Biochemist: A tryptophan from the nanobody's CDR3 lies against a pair of tryptophans on its target, a bacterial Fe-S cluster protector protein.

The target sequence is: MAEVTCARCEKVGPALDHLPMAGARGTLVRSRICVPCWELWVEESKLLINHHGIEVADPQQRKRLYPIMAEFLKLPEL

The starting nanobody is: QVQLAESGGGLVQPGGSLRLSCSASGGFSNVFYAGWYRQAPGKQRELVASIGFNISGKTNYADSVKGRFTISRDNVEKRVYLEMNNLKPEDTAVYYCNALINWVEYWGQGTQVTVSS

The predicted pose of the binder on its target:
Amino acid sequence: MAEVTCARCEKVGPALDHLPMAGARGTLVRSRICVPCWELWVEESKLLINHHGIEVADPQQRKRLYPIMAEFLKLPEL
Amino acid sequence: QVQLAESGGGLVQPGGSLRLSCSASGGFSNVFYAGWYRQAPGKQRELVASIGFNISGKTNYADSVKGRFTISRDNVEKRVYLEMNNLKPEDTAVYYCNALINWVEYWGQGTQVTVSS
């Protein structure tokens, strides 16, 4: 199992075993974020989606989450 | 890894009805949306219907199917359905289930729907 020094929690932990998203954003997350912190983002994203009424199936609305994800995971914006 | 499986396709006469079903191995935990796309020979894949898994659960439909098709979800049986009524020859296509699960997009293998007399 591959490991990563997580950008969010700063601990060594298990890396994601697949790309969590398409493209460069997925590559960045897989290389920098541990599984537990990714799971925290999944839960946080559900709360944000419900609170702001985001229609995730719409790519324009989905992209509203990307800056928030970057801040939450302590990653640079793309 | 999640696998999506479609069922319910087949041959039907014009004016007929079909119900497509989509299941996910491991269930629909942490689904952000699911939907149905279709692709006829020589055409690009097009959205037919989608349903959000947020509180609003908003549905969207292609104009060509509005009033005839209904997308729904069943949280108990963990399935997504497409009810297709008043089918027309132009609805003939391979129908694909699609879902965004844990931020990963999955596609089924497709099920053939043929509307012909």

Structural biologist: Every structure and every effect on binding here is a computational judgment from a predicted interface, not a measurement. Numbering is sequential along each chain, with no antibody scheme. Each step modifies the incumbent, the best design so far.

Biochemist: That tryptophan, Trp103, contacts the target's Met21, Trp38, Trp41, Val56, Arg62 and Leu65, and hydrogen-bonds to Ser45. Does W103Y improve recognition?

Structural biologist: No, predicted recognition worsens, and the complex has no reliable pose. Tyrosine probably fills this largely hydrophobic pocket less well, with its polar group in a different place.

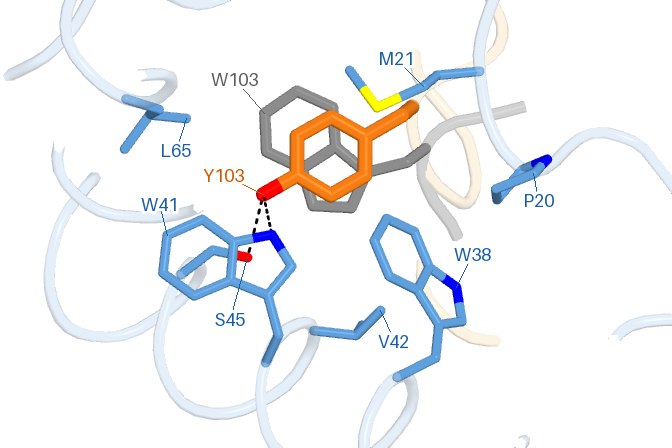
W103Y near target Met21, Trp38, Trp41 and Ser45, with the old side chain gray, the new one orange and target residues blue. In every panel, a dashed line is a polar contact in that particular model; the text goes by what most predictions agree on, which may be fewer bonds.

Biochemist: In CDR2, Asn54 rests on the target's Ile49 and hydrogen-bonds to its Glu55 and Ile54 backbone. If I order N54G, does it bind better or worse?

Structural biologist: Worse; expected binding drops, and the binder's placement becomes uncertain. Glycine has no side chain for packing or bonding, and may loosen the loop.

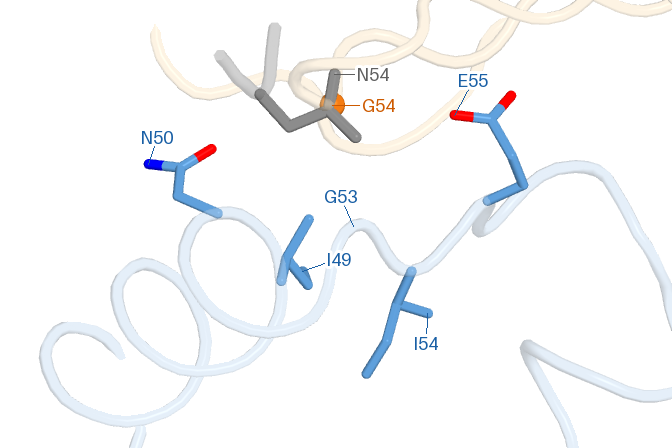
N54G beside target Ile49, Ile54 and Glu55.

Biochemist: Val104 in CDR3 leans on the target's Pro20. Were the binder to carry V104A, how would it fare?

Structural biologist: Likely far better, so it becomes the incumbent. Alanine only grazes the target's Leu19 and Pro20. The contacts don't explain so large a gain, though branched valine may crowd that loop.

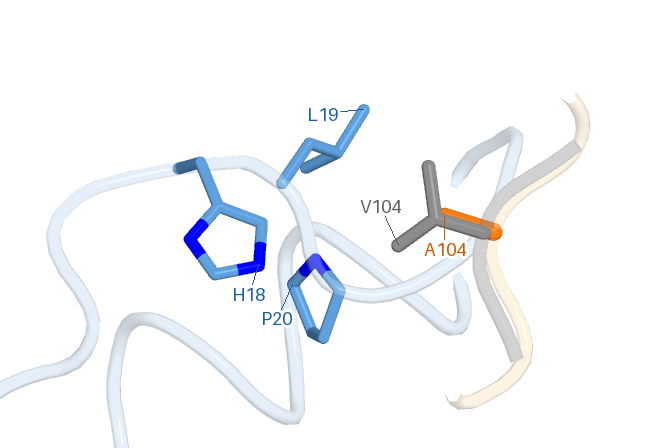
V104A beside target His18, Leu19 and Pro20.

Biochemist: Back at Asn54, against the target's Ile49, Ile54 and Glu55, does N54S improve recognition?

Structural biologist: No, modelled recognition worsens. Serine still bonds to Glu55 but loses Ile49 and the Ile54 backbone, probably because it is too short. The binder's Lys58 gains a backbone-mediated bond with Glu55, while Trp103 loses the target's Val56.

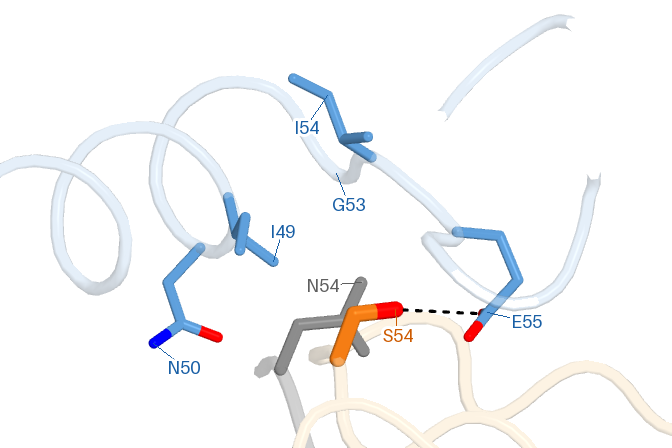
N54S beside target Ile49, Ile54 and Glu55.

Biochemist: Consider F32P, L100T and A104F together. Phe32 in CDR1 contacts the target's Lys46, Ile49 and Val56; Leu100 in CDR3 brushes Val56, and Ala104 brushes Leu19 and Pro20. Better or worse?

Structural biologist: Far worse in the prediction, with no dependable pose. Losing an aromatic contact, making position 100 polar or crowding the target loop could each contribute, but this step can't separate them.

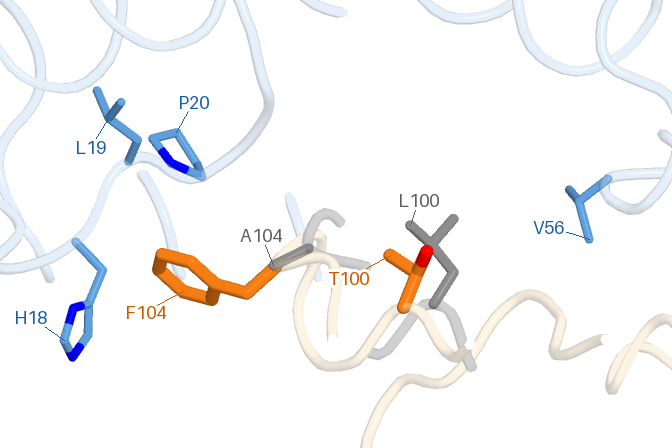
A104F and L100T near target Leu19, Pro20 and Val56.

Biochemist: How would N54I fare, giving up asparagine's bonds to the target's Ile54 and Glu55?

Structural biologist: Likely on par, so the incumbent stays. The isoleucine settles against the target's Lys46, Ile49 and Asn50. The binder's Ile55 shifts from Asn50 to Ile49 and Gly53, and its Phe32 from Val56 to Val42. Hydrophobic packing seems to offset the lost hydrogen bonds.

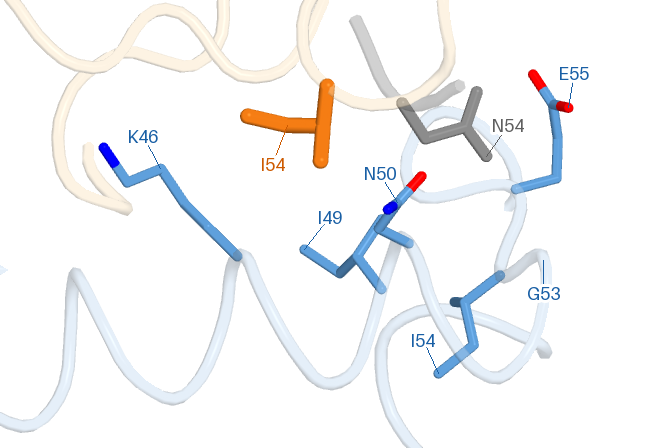
N54I among target Lys46, Ile49, Asn50 and Glu55.

Biochemist: The binder's Ile55 touches the target's Asn50 and bonds to it through the backbone. Does I55K improve recognition?

Structural biologist: No; predicted recognition is essentially unaffected. Lysine keeps both interactions, though Trp103 loses the target's Val56. A backbone bond can survive a change of side chain, which may explain the tolerance.

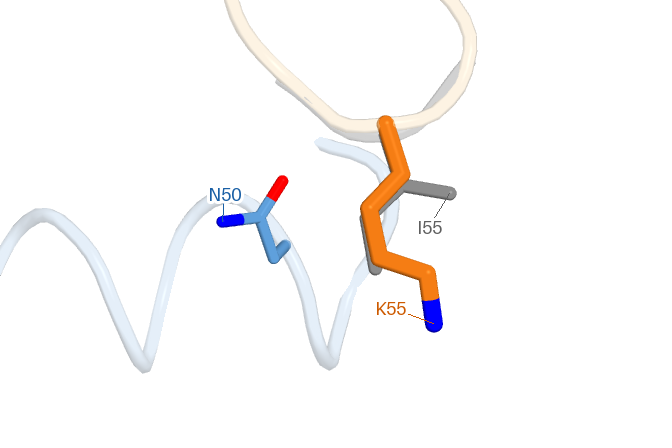
I55K beside target Asn50.

Biochemist: Asn102 in CDR3 only skims the target's Pro20, Trp38 and Val42. Is N102A worth ordering?

Structural biologist: Yes, expected binding improves, and it joins V104A in the incumbent. Alanine nestles against Val42. Phe32 now reaches the target's Ser45, and Trp103 trades Val56 for Tyr66. A methyl group plausibly suits this nonpolar patch better than an amide with no bonding partner.

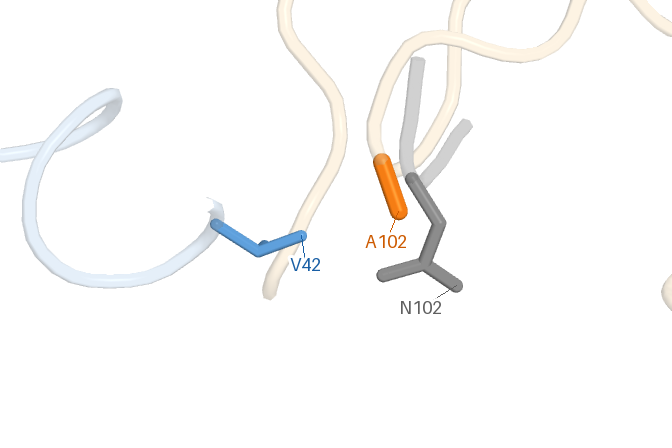
N102A beside target Val42.

Biochemist: Trp103 now sits among the target's Met21, Trp38, Trp41, Ser45, Arg62, Leu65, Tyr66 and Met69. How would W103L fare?

Structural biologist: Likely far worse, and no convincing complex emerges. Hydrophobicity alone seems insufficient, since leucine has neither the broad ring nor a donor for Ser45.

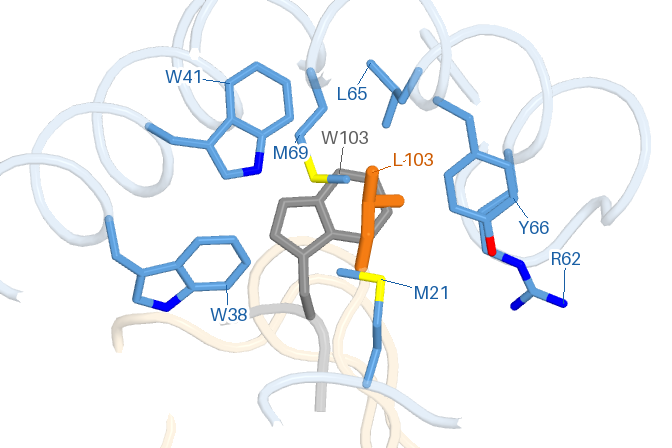
W103L among target Met21, Trp38, Trp41, Leu65 and Met69.

Biochemist: Take V31A in CDR1 with G52A and I55G in CDR2. Val31 has no persistent target contact, Gly52 skims the target's Glu55, and Ile55 has its backbone bond to Asn50. Does recognition improve?

Structural biologist: Yes, predicted recognition improves, and all three enter the incumbent. Neither alanine makes steady contact, and Gly55 keeps the Asn50 bond. The binder's Lys58 gains a salt bridge to Glu55, while its Asn54 and Ser56 stop bonding to that glutamate and Trp103 loses the target's Tyr66. CDR2 may sit more comfortably, but no single replacement can take the credit.

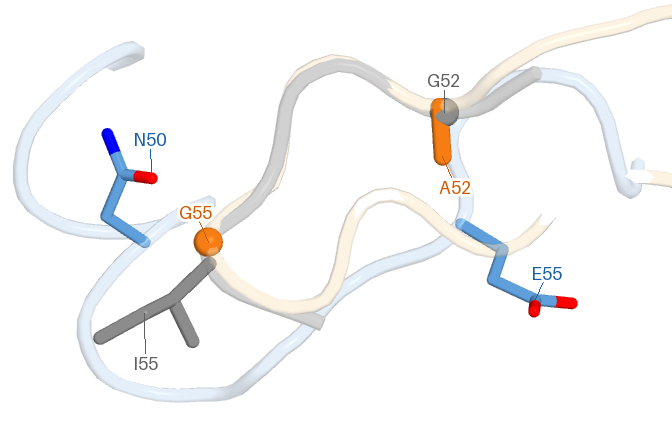
I55G and G52A near target Asn50 and Glu55.

Biochemist: Asn54 now lies against the target's Ile49, Gly53 and Ile54, bonding to the backbone of the latter two. Would N54R bind better or worse?

Structural biologist: Worse; computed binding drops. Arginine contacts the target's Lys46, Ile49 and Asn50 but gives up those backbone bonds, and Phe32 loses Ser45. Isoleucine is tolerated against the same residues, so the positive charge near Lys46 is a likely culprit.

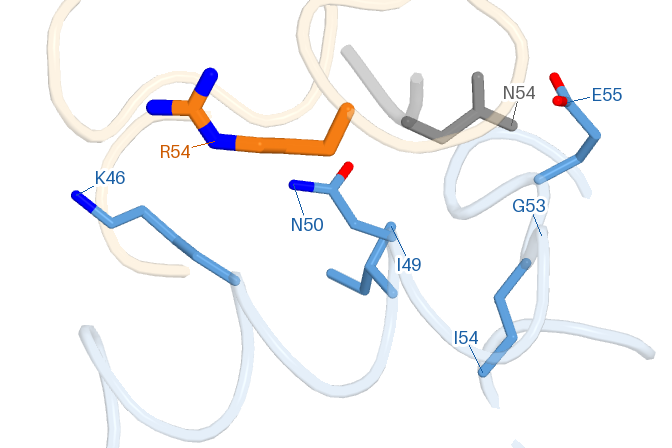
N54R among target Lys46, Ile49, Asn50 and Gly53.

Biochemist: Lys58 in CDR2 rests against the target's Glu55 and forms that salt bridge. How would K58Q fare?

Structural biologist: Likely on par with the incumbent, which stays. Glutamine hardly meets Glu55, so the bridge appears to add little, perhaps because water competes for both charges.

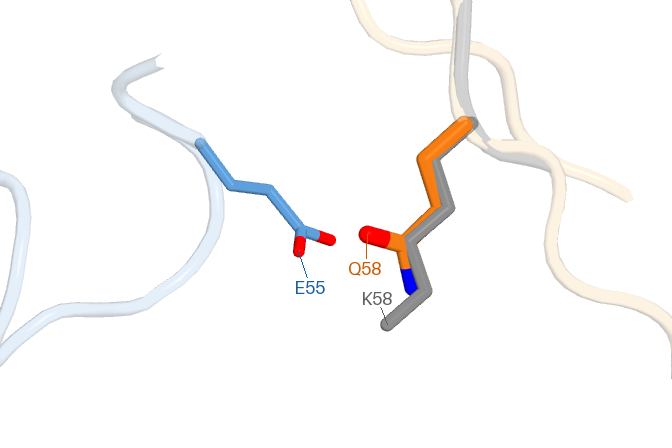
K58Q beside target Glu55.

Biochemist: Leu100 makes only glancing contact with the target's Val56 and Arg62. Does L100N improve recognition?

Structural biologist: No, predicted recognition worsens greatly. Asparagine finds no lasting target contact. The binder's Ser29 loses its backbone bond to Lys46, Phe32 loses Ser45, and the Lys58 salt bridge goes, although Ser56 bonds to Glu55 again. Such scattered changes suggest that leucine supports the binder's own loops.

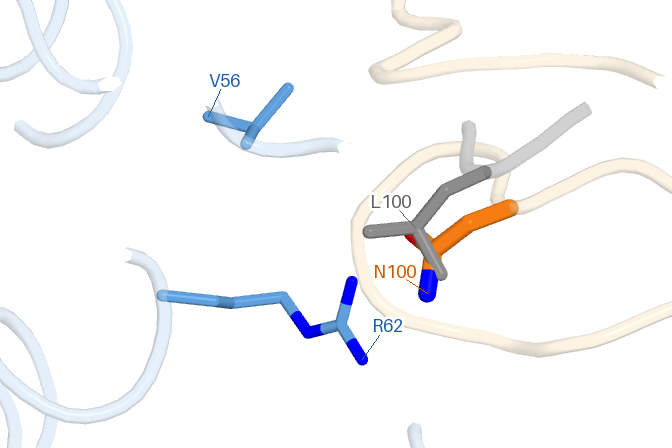
L100N near target Val56 and Arg62.

Biochemist: Trp103 still occupies the target's pocket around Trp38 and Trp41, bonded to Ser45. Should I order W103V?

Structural biologist: Expected binding drops sharply, and the pose is unresolved. Like leucine, valine presumably leaves much of the pocket empty and Ser45 without its partner.

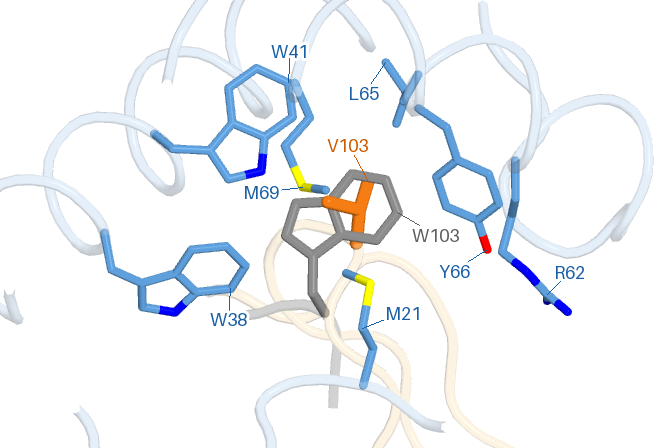
W103V among target Met21, Trp38, Trp41 and Leu65.

Biochemist: Phe32 lies against the target's Ser45, Ile49 and Val56. Were it replaced alone, as F32V, how would the binder fare?

Structural biologist: Likely far worse, with no trustworthy placement. Valine is probably too short to span the gap between the target's helix and its Val56 loop.

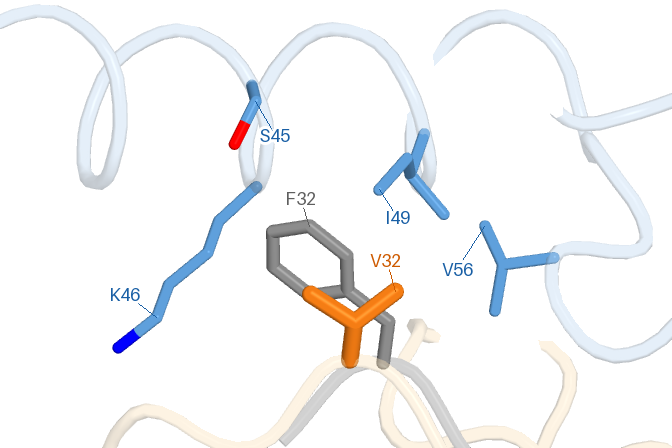
F32V near target Ser45, Ile49 and Val56.

Biochemist: Does W103F improve recognition at the target pocket, where tryptophan stretches from Met21 to Arg62 and Met69?

Structural biologist: No, modelled recognition worsens, though a pose survives. Phenylalanine retains Met21, Trp38, Trp41, Ser45 and Leu65, but loses Arg62, Met69 and the hydrogen bond to Ser45. The binder's Tyr33 also loses its bond to Arg62. A smaller ring apparently does only part of the indole's job.

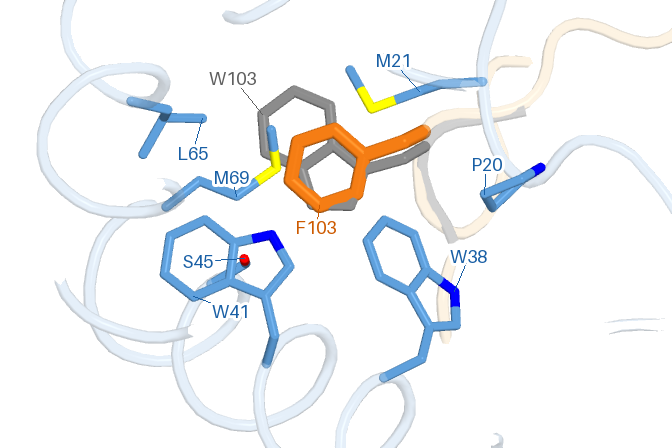
W103F among target Met21, Trp38, Trp41, Ser45 and Leu65.

Biochemist: F32Y adds a hydroxyl to the ring facing the target's Ser45, Ile49 and Val56. Better or worse?

Structural biologist: Far worse; predicted binding falls and no clear pose remains. The site may have neither room nor a bonding partner for that hydroxyl.

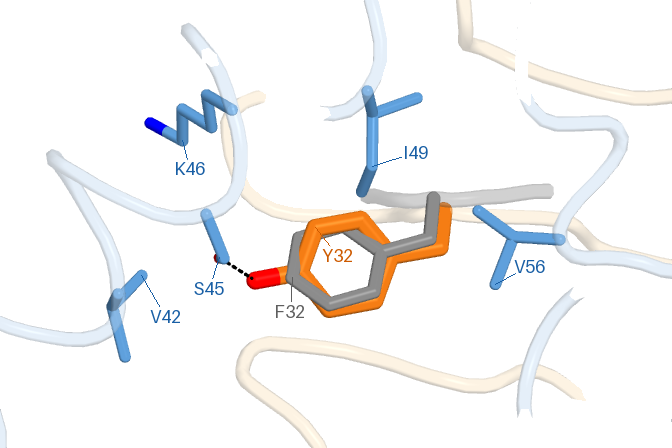
F32Y near target Val42, Ser45, Ile49 and Val56.

Biochemist: How would F32N fare, with an amide where phenylalanine meets those same target residues?

Structural biologist: Likely far worse, again without a credible pose. Asparagine is small and polar beside Ile49 and Val56. Together with valine and tyrosine, it suggests that both shape and nonpolar character matter here.

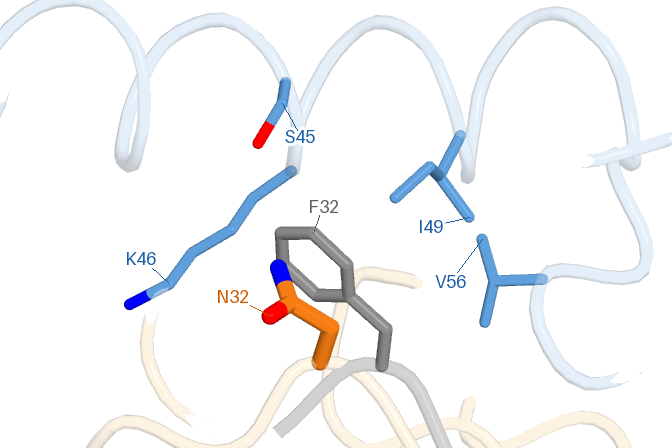
F32N near target Ser45, Ile49 and Val56.

Biochemist: Asn30 in CDR1 touches the target's Val42 and hydrogen-bonds to Lys46. Does N30H improve recognition?

Structural biologist: No, computed recognition worsens. Histidine keeps both interactions, so its own contacts don't explain the drop. Phe32 loses the target's Ser45, hinting that the larger ring nudges CDR1.

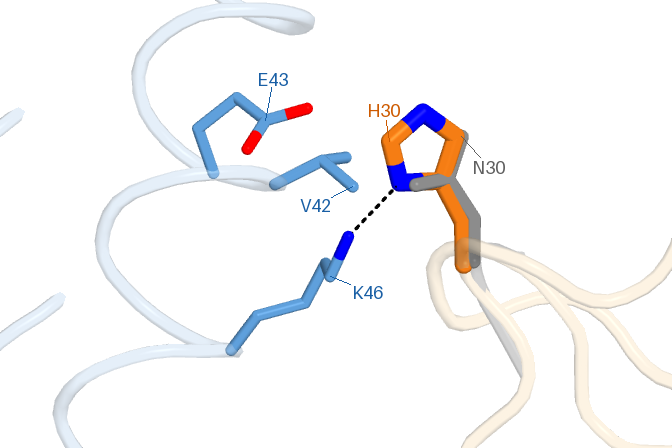
N30H beside target Val42, Glu43 and Lys46.

Biochemist: Which design comes out best overall?

Structural biologist: The one carrying V31A, G52A, I55G, N102A and V104A. It is predicted to bind far better than the start, with a confidently modelled interface.

Its sequence is: QVQLAESGGGLVQPGGSLRLSCSASGGFSNAFYAGWYRQAPGKQRELVASIAFNGSGKTNYADSVKGRFTISRDNVEKRVYLEMNNLKPEDTAVYYCNALIAWAEYWGQGTQVTVSS

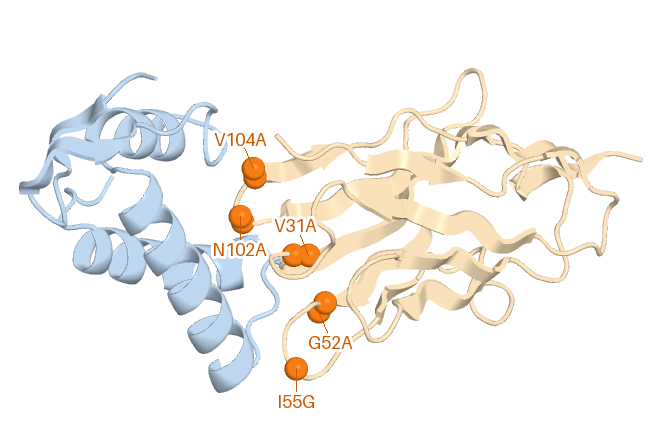
The whole final complex, with the target pale blue, the binder pale orange and side chains that differ from the start as orange spheres.

Biochemist: So what does this target want from a binder?

Structural biologist: The predictions favor tryptophan at binder position 103, filling the target's pocket around Trp38 and Trp41 and bonding to Ser45. They favor phenylalanine at 32, against the target's Ile49 and Val56, and leucine at 100, probably as internal support. Alanine suits both sides of Trp103: Ala102 meets the target's Val42, and Ala104 forms a backbone-to-backbone bond with Pro20 in the final model.

Around that core, the binder's Asn30 bonds to the target's Lys46, and its Tyr33, never varied, to Arg62. Position 54 suits asparagine for bonding to the target backbone, or isoleucine for packing. Position 55 bonds through its backbone and tolerates very different side chains, and the charge at 58 appears optional.

The predictions argue against smaller side chains at 103, valine or polar groups at 32, asparagine at 100 and histidine at 30. At 54, they disfavor very short side chains and a positive charge near the target's Lys46.